Scientist: The target is a bacterial ModE family transcriptional regulator, possibly a single domain of it: MRCEIRLLLYDPAGRPFMGVGTLWLLQRIDALASVRQAALDMEMSYPKALRMIQQLENQLGQPVVVRTRGGRAHGGAVLTPFGRGFVEGYIQLIHELQDTADARISGFIRPPG

The starting binder is this nanobody: QVQLVESGGGLVQPGGSLRLSCAASGFTFTFLGAGWFRQDPGKEREFVAALLNSDSYTAYADSVKGRFTISRDNAKNTLYLQMNNPKPEDTAVYYCARFNGFIYYFSESSADYWGQGTQVTVSS

Modelled complex:
Amino acid sequence: MRCEIRLLLYDPAGRPFMGVGTLWLLQRIDALASVRQAALDMEMSYPKALRMIQQLENQLGQPVVVRTRGGRAHGGAVLTPFGRGFVEGYIQLIHELQDTADARISGFIRPPG
Amino acid sequence: QVQLVESGGGLVQPGGSLRLSCAASGFTFTFLGAGWFRQDPGKEREFVAALLNSDSYTAYADSVKGRFTISRDNAKNTLYLQMNNPKPEDTAVYYCARFNGFIYYFSESSADYWGQGTQVTVSS
């Protein structure tokens, strides 16, 4: 048996500002070098993608995405060094939590047959 | 436009080795996961191996663990499957796939882009 961990980060007002949707968006920005292309690839509107990025950056107090020199006219972008570090840390934390959950859950449910 | 092109398939003898390549264009492999699936005629595609995120997280089907190794070359934007000690049951069409995000489950629905496939035949 395996469980799946979904990590949500909340601001002090109790609003989520980081989760799987924002993670998937940042991964695509890295892969496609474009916020517009990343949003399109997720069937998400460009304004929504910008709002998600802005909300994350507001809470972290650091830029996560920056426009690239020579990118496409309206959407050339990369993750900042801080942004790359944040994504890597978030993924690593989820993996560590997932491993812990998998190990612990078998201790209080029946082993799979 | 996202494209995946497999190469390196062919005939190999049991106990030999073969390396499959998957050249990607229209995206980079860095944080997006990618992997290999295989299919026998008349059967479902089955998971073989995955490389998730930047470098540390690999997964393998039990049937290939210890024999196959997934890797990538970021400079060439190319994913590899090194097939050592292949067995007749490894005969299949091998597909490269891009995963649709950070995932723990590896099925056909986990991938949003596929290559055309390359045939691997393990003789004798």
């Amino acid at each position: 048996m395996r469980c799946e961990i979904r990590l949500l980060l909340y601001d002090p007002a109790g609003r989520p500002f980081m989760g799987v949707g924002t993670l998937w968006l940042l991964q695509r920005i890295d892969a496609l070098a474009s916020v517009r292309q990343a949003a399109l690839d997720m069937e998400m509107s460009y304004p929504k993608a910008l709002r998600m990025i802005q909300q994350l950056e507001n809470q972290l107090g650091q830029p996560v995405v920056v426009r690239t020199r020579g990118g496409r006219a309206h959407g050339g972008a990369v993750l900042t060094p801080f942004g790359r570090g944040f994504v890597e840390g978030y993924i690593q934390l989820i993996h560590e939590l997932q491993d812990t959950a998998d190990a612990r859950i078998s201790g209080f449910i029946r082993p799979p047959g | 436009q996202v494209q995946l092109v497999e190469s390196g398939g062919g005939l190999v003898q049991p106990g030999g080795s073969l390396r499959l390549s998957c050249a990607a264009s229209g995206f980079t492999f860095t944080f997006l996961g990618a992997g290999w699936f295989r299919q026998d005629p008349g059967k479902e595609r089955e998971f073989v191996a995955a490389l998730l995120n930047s470098d540390s997280y690999t997964a393998y089907a039990d049937s290939v663990k210890g024999r196959f190794t997934i890797s990538r070359d970021n400079a060439k934007n190319t994913l590899y499957l090194q097939m050592n000690n292949p067995k007749p049951e490894d005969t299949a069409v091998y597909y490269c796939a891009r995963f649709n995000g950070f995932i723990y489950y590896f099925s056909e629905s986990s991938a949003d882009y596929w290559g055309q496939g390359t045939q691997v035949t393990v003789s004798s």

How does it sit on the target?

Colleague: It has no reliably predicted placement. All the structures and outcomes here come from computational predictions assessed at the interface, not from measurements. Residues are numbered sequentially along each chain, not by an antibody scheme.

Scientist: What does L to D at position 52, in the binder's CDR2, do?

Colleague: Predicted affinity decreases. A hydrophobic side chain becomes charged, but neither design docks convincingly, so contacts can't explain the result. The start remains the working design.

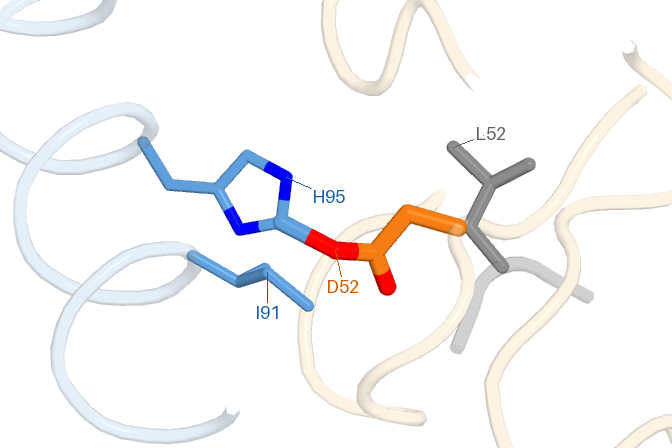
L to D at position 52 with target I91 and H95, showing the old side chain in gray, the new in orange and target residues in blue. Dashes in these pictures mark polar contacts in a single prediction; the description keeps to bonds found in a majority of the models.

Scientist: And F to Y at position 31, in CDR1?

Colleague: That also decreases predicted affinity. The ring only gains a hydroxyl, and with the placement unresolved, I can't say what that group meets.

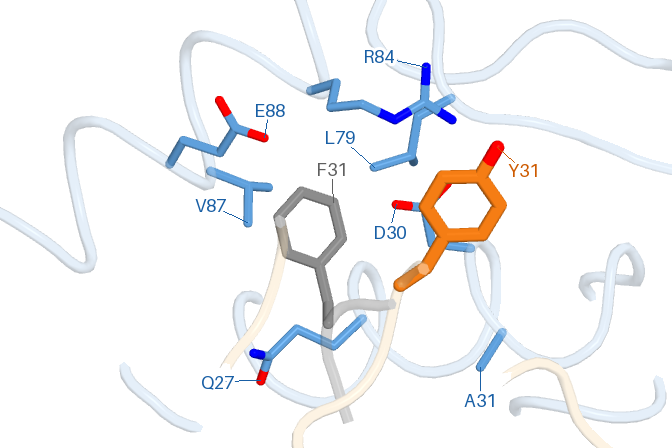
F to Y at position 31, with target Q27, D30, R84, V87 and E88.

Scientist: What about F to H at position 31?

Colleague: Again predicted affinity decreases. Histidine offers a smaller, more polar ring, but there is still no dependable interface to interpret. F31 stays.

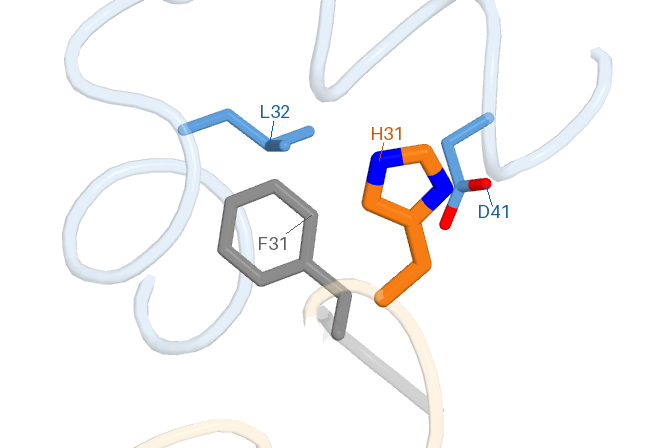
F to H at position 31, with target L32 and D41 and the old binder laid onto the new pose.

Scientist: In CDR3, how does R to Y at position 98 fare?

Colleague: Predicted affinity decreases, so R98 stays. An aromatic ring replaces a positive charge, and the docking remains too uncertain to supply a reason.

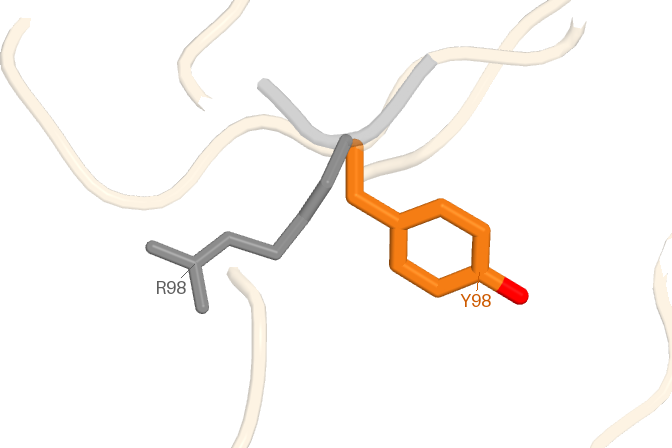
R to Y at position 98, with the old binder laid onto the new pose and no target residue near enough to draw.

Scientist: Suppose we combine L to I at position 32 in CDR1 with Y to Q at 104, Y to R at 105 and F to Y at 106 in CDR3.

Colleague: Predicted affinity increases, and this becomes the working design. A defined pose emerges, with binder I32 against target A31. Binder Q104 lies against target E4, I5 and Q98, hydrogen bonding to the I5 backbone through its side chain and to target R2 through its own backbone. Binder R105 forms a salt bridge with target E4, while Y106 only grazes target R2. Polar side chains plausibly suit this stretch of charges and available backbone, though no single substitution can take the credit.

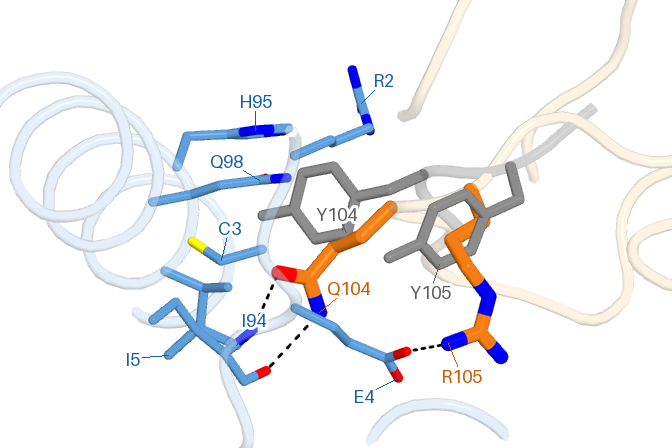
Y to Q at position 104 and Y to R at 105, with target R2, E4, I5 and Q98.

Scientist: Then N to F at position 53 and Y to F at 57 in CDR2, with G to F at 101 and R to Y at 105 in CDR3?

Colleague: Predicted affinity decreases sharply, and the pose is no longer trustworthy. In the working design, which we keep, N53 rests on target I91, Y57 hydrogen bonds to target Q92, and G101 skims target W24 and Q27. The variant removes the hydroxyl at 57 and the charge that pairs with target E4, and adds bulk at 53 and 101. Any of these could contribute.

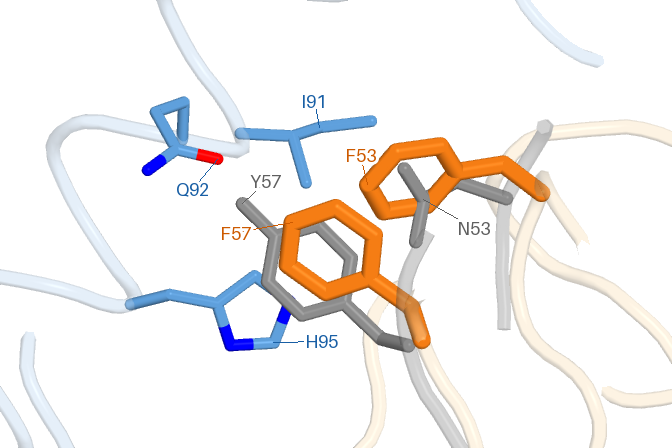
Y to F at position 57 and N to F at 53, laid onto the earlier pose, with target I91, Q92 and H95.

Scientist: What happens with F to L at position 31?

Colleague: It increases predicted affinity and is carried forward. Phenylalanine lies against target D30, L79, R84, V87 and E88, with its backbone hydrogen bonded to target Q27. Leucine gives up L79, keeps the rest and adds a backbone hydrogen bond to D30. The smaller hydrophobic side chain may let the loop settle closer. Elsewhere, binder Q104 trades its backbone bond to target R2 for a hydrogen bond to target Q98.

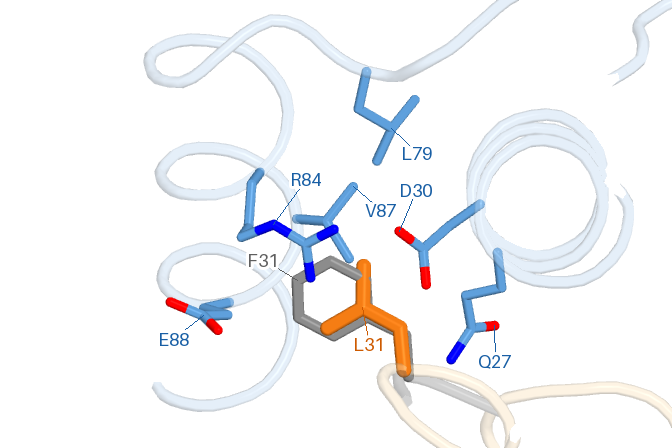
F to L at position 31, with target Q27, D30, L79, R84, V87 and E88.

Scientist: And F to P at position 102, in CDR3?

Colleague: Predicted affinity increases, so proline joins the working design. It retains phenylalanine's packing against target L23, I94 and H95, but loses target I91 and the backbone hydrogen bonds to target W24 and Q27. The neighbors adjust: binder L52 replaces N53 against I91, the binder's I103 backbone bonds to H95, and Q104 switches back from target Q98 to R2. Proline restricts the backbone, so a better loop shape may outweigh the lost contacts.

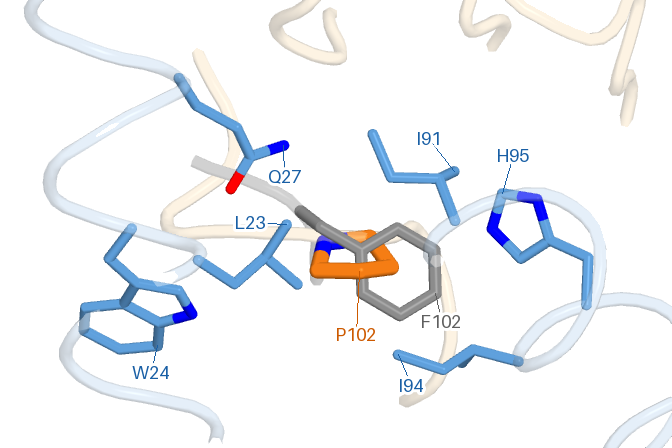
F to P at position 102, with target L23, W24, Q27, I91, I94 and H95.

Scientist: Further along that loop, what does Y to L at position 106 do?

Colleague: It causes a large decrease in predicted affinity, so Y106 stays. Tyrosine now both packs against target R2 and hydrogen bonds to it, whereas leucine only packs. Binder P102 and I103 also lose their contacts with target H95, L52 leaves target I91, and R105 approaches the similarly charged target R6. Tyrosine's polar ring seems to help hold the wider interface in register.

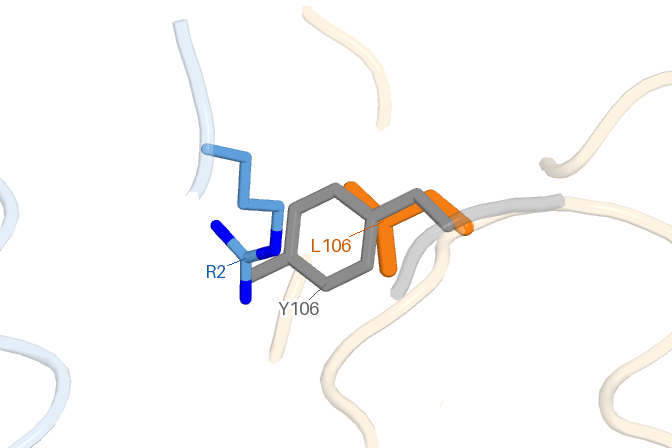
Y to L at position 106, with target R2.

Scientist: How about D to E at position 55 and Y to S at 57 in CDR2, plus Y to D at 106?

Colleague: Predicted affinity decreases steeply, and the variant, lacking a credible placement, is dropped. Beforehand, binder D55 touches target Q92 and hydrogen bonds to target H95, Y57 leans on H95, and Y106 holds target R2. Aspartate might seem a natural partner for arginine, but shrinking both tyrosines removes much packing surface. The individual effects can't be separated.

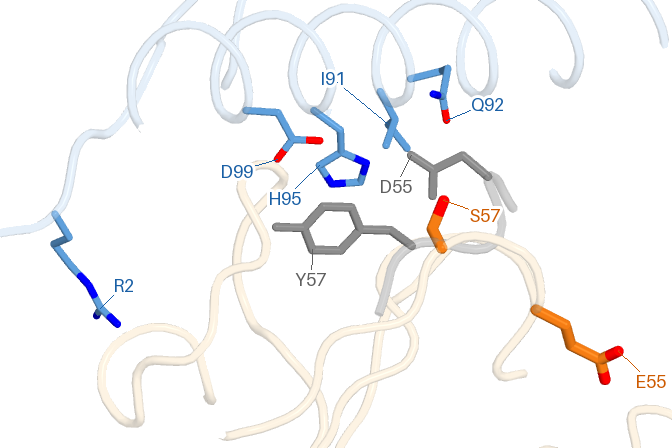
Y to S at position 57 and D to E at 55, with target I91, Q92, H95 and D99.

Scientist: Take L to N at position 31, Y to H at 57, P to L at 102 and, in CDR3, Y to L at 113.

Colleague: Predicted affinity decreases greatly and the docking becomes uncertain, so the working design stands. Its L31 fits against target D30, V87 and E88, its Y57 against target H95, and its P102 against target L23, I94 and H95. Its Y113 hydrogen bonds to target D41, which a leucine side chain cannot do. With every loop disturbed, no one cause stands out.

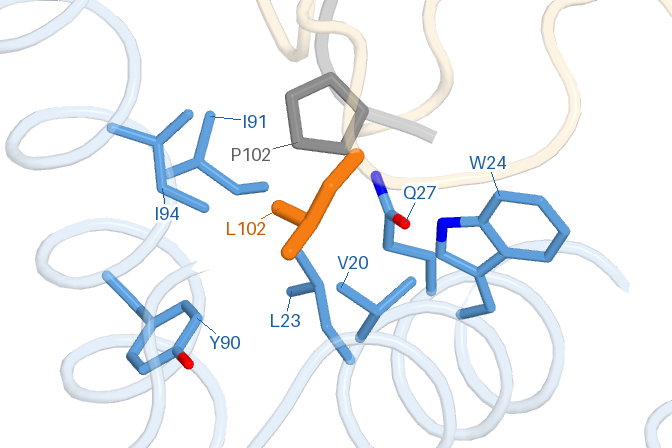
P to L at position 102, laid onto the earlier pose, with target L23, W24, Q27, I91 and I94.

Scientist: What of L to D at position 52, this time with F to L at 99 and N to R at 100 in CDR3?

Colleague: Predicted affinity increases, and all three are kept. Binder D52 exchanges leucine's packing on target I91 for a hydrogen bond to target H95. Position 99 still only brushes target R28, and R100, like asparagine, lies against target W24 with a backbone bond to R28. Binder L31 gains contact with target R84 and Q104 a backbone bond to target Q98, while P102 loses target I94 and H95, and I103 its bond to H95. Aspartate at 52 is unfavorable alone in the starting design, so either its context matters or its companions supply the gain.

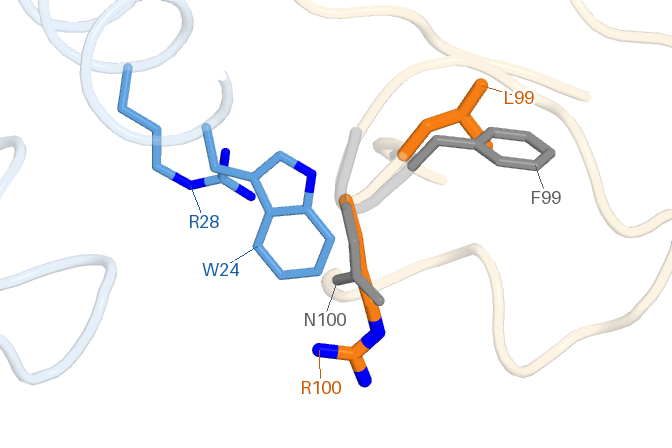
N to R at position 100 and F to L at 99, with target W24 and R28.

Scientist: And N to R at position 53, G to S at 101 and R to Y at 105?

Colleague: There is a large decrease in predicted affinity, and none is kept. Binder R53 retains target I91 and adds a salt bridge to target E88, while S101 hydrogen bonds to target W24 and Q27. However, Y105 scarcely reaches target E4, so that salt bridge disappears, as do the backbone bonds from binder L31 to target D30 and binder R100 to target R28. The new bonds apparently fail to make up for the old.

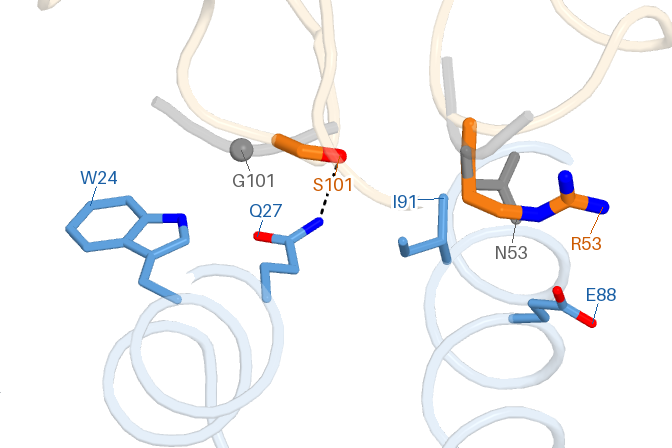
G to S at position 101 and N to R at 53, with target W24, Q27, E88 and I91.

Scientist: What does N to F at position 53 do alone?

Colleague: Predicted affinity is essentially unchanged, and N53 stays. Phenylalanine leaves target I91 without finding a consistent partner. Binder D55 and Y57 gain hydrogen bonds to target H95 and D99 respectively, while CDR1 loses contacts with target R28, D30 and R84. These shifts may roughly cancel.

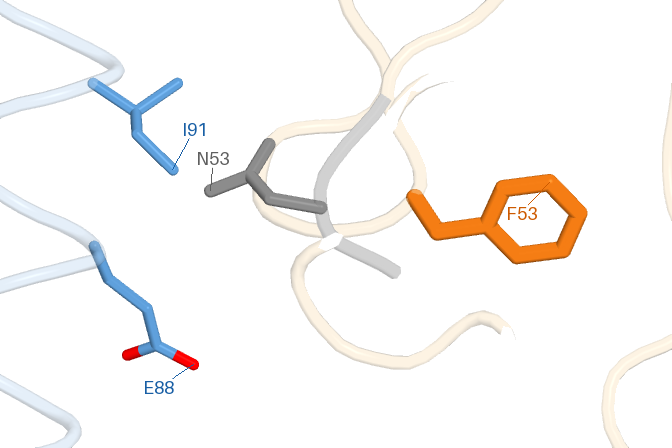
N to F at position 53, with target E88 and I91.

Scientist: And D to Y at position 112, in CDR3?

Colleague: Predicted affinity decreases, so we keep aspartate. It forms a salt bridge with target R28, whereas tyrosine hydrogen bonds to target R28 and D41. Binder L31 also loses target R84. Neutral hydrogen bonds appear to be a poor exchange for the charge pair.

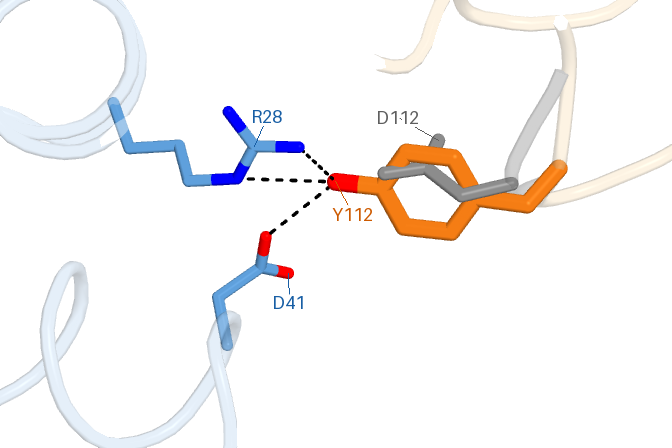
D to Y at position 112, with target R28 and D41.

Scientist: How does T to G at position 30, in CDR1, fare?

Colleague: Predicted affinity increases, and glycine enters the working design. Threonine hydrogen bonds to target D30, which glycine hardly touches, so the local contacts don't explain the gain. Neighboring binder L31 does gain packing against target Q27, perhaps because glycine frees the backbone.

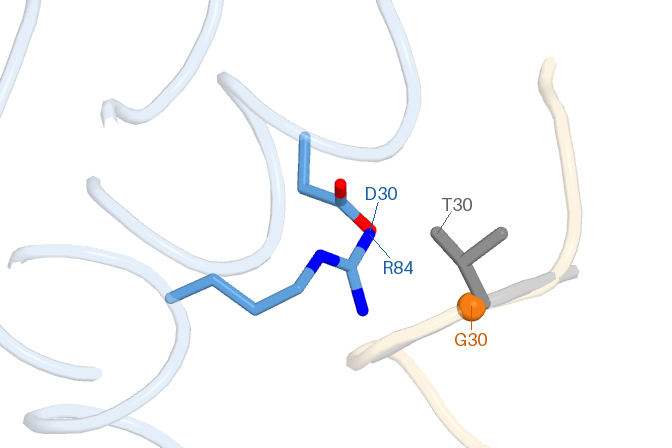
T to G at position 30, with target D30 and R84.

Scientist: Consider G to L at position 26 in CDR1, with Q to F at 104, R to Y at 105 and Y to N at 106.

Colleague: Predicted affinity decreases sharply, and the variant is set aside. Position 26 only skims target L32 either way, so CDR3 is the likelier cause. Binder F104 keeps just the packing on target E4, losing all of glutamine's hydrogen bonds. Y105 cannot form the salt bridge to E4, and N106 lets go of target R2.

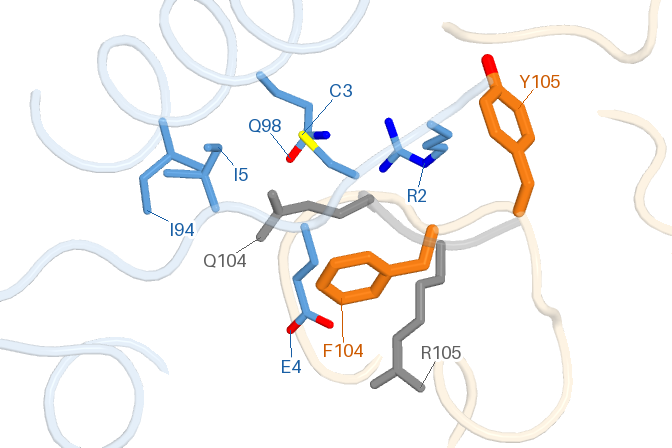
Q to F at position 104 and R to Y at 105, with target R2, E4, I5, I94 and Q98.

Scientist: What about F to V at position 27 in CDR1, P to N at 102 and Y to F at 113?

Colleague: Predicted affinity decreases greatly, with no dependable pose, and the working design stays. There, F27 rests against target A31, P102 against target L23 and I91, and Y113 hydrogen bonds to target D41. The variant shrinks the first, puts a polar group at the second and removes the hydroxyl from the third. Each is a plausible cost.

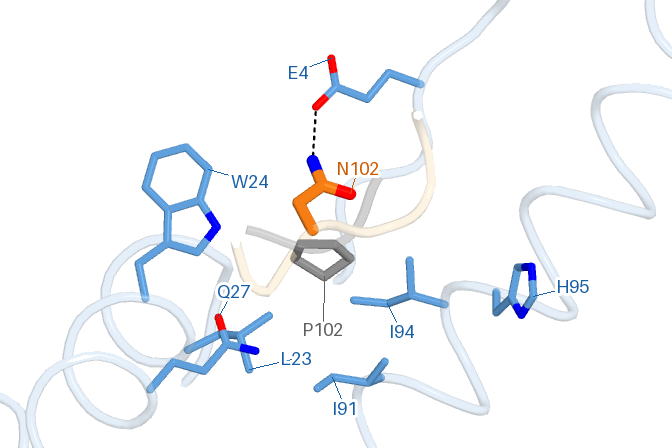
P to N at position 102, with target L23, W24, Q27, I91, I94 and H95.

Scientist: Which design comes out best overall?

Colleague: The one carrying G30, L31, I32, D52, L99, R100, P102, Q104, R105 and Y106. Its predicted affinity is far above the start's, and its interface is confidently modelled. Its sequence is: QVQLVESGGGLVQPGGSLRLSCAASGFTFGLIGAGWFRQDPGKEREFVAALDNSDSYTAYADSVKGRFTISRDNAKNTLYLQMNNPKPEDTAVYYCARLRGPIQRYSESSADYWGQGTQVTVSS

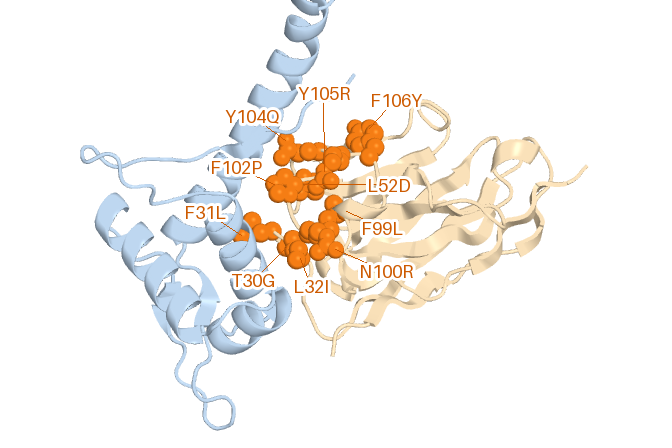
The whole final complex, with the target pale blue, the binder pale orange and side chains that differ from the start as orange spheres.

Scientist: So what does this target want from a binder?

Colleague: The predictions favor a polar CDR3 segment along the target's N-terminus: glutamine at 104 to bond with the target's I5 backbone, a positive charge at 105 for target E4, and tyrosine at 106 for target R2. Of these, only the tyrosine is supported by a single substitution.

Against the target's helices, they favor compact, nonpolar side chains, with proline at 102 on target L23 and I91, and leucine at 31 on target V87 and its neighbors, preceded by glycine at 30. Binder F27 and I32 cover target A31, R100 lies on target W24, and D52 and Y57 meet target H95. A negative charge at binder 112 suits target R28, and Y113 supplies a hydrogen bond to target D41.

They disfavor leucine at 106, tyrosine at 112, and the combinations that put tyrosine back at 105 or replace P102 and Y113 together. Above all, they favor substitutions that suit the whole interface, since a new hydrogen bond or salt bridge in one spot can come with greater losses elsewhere.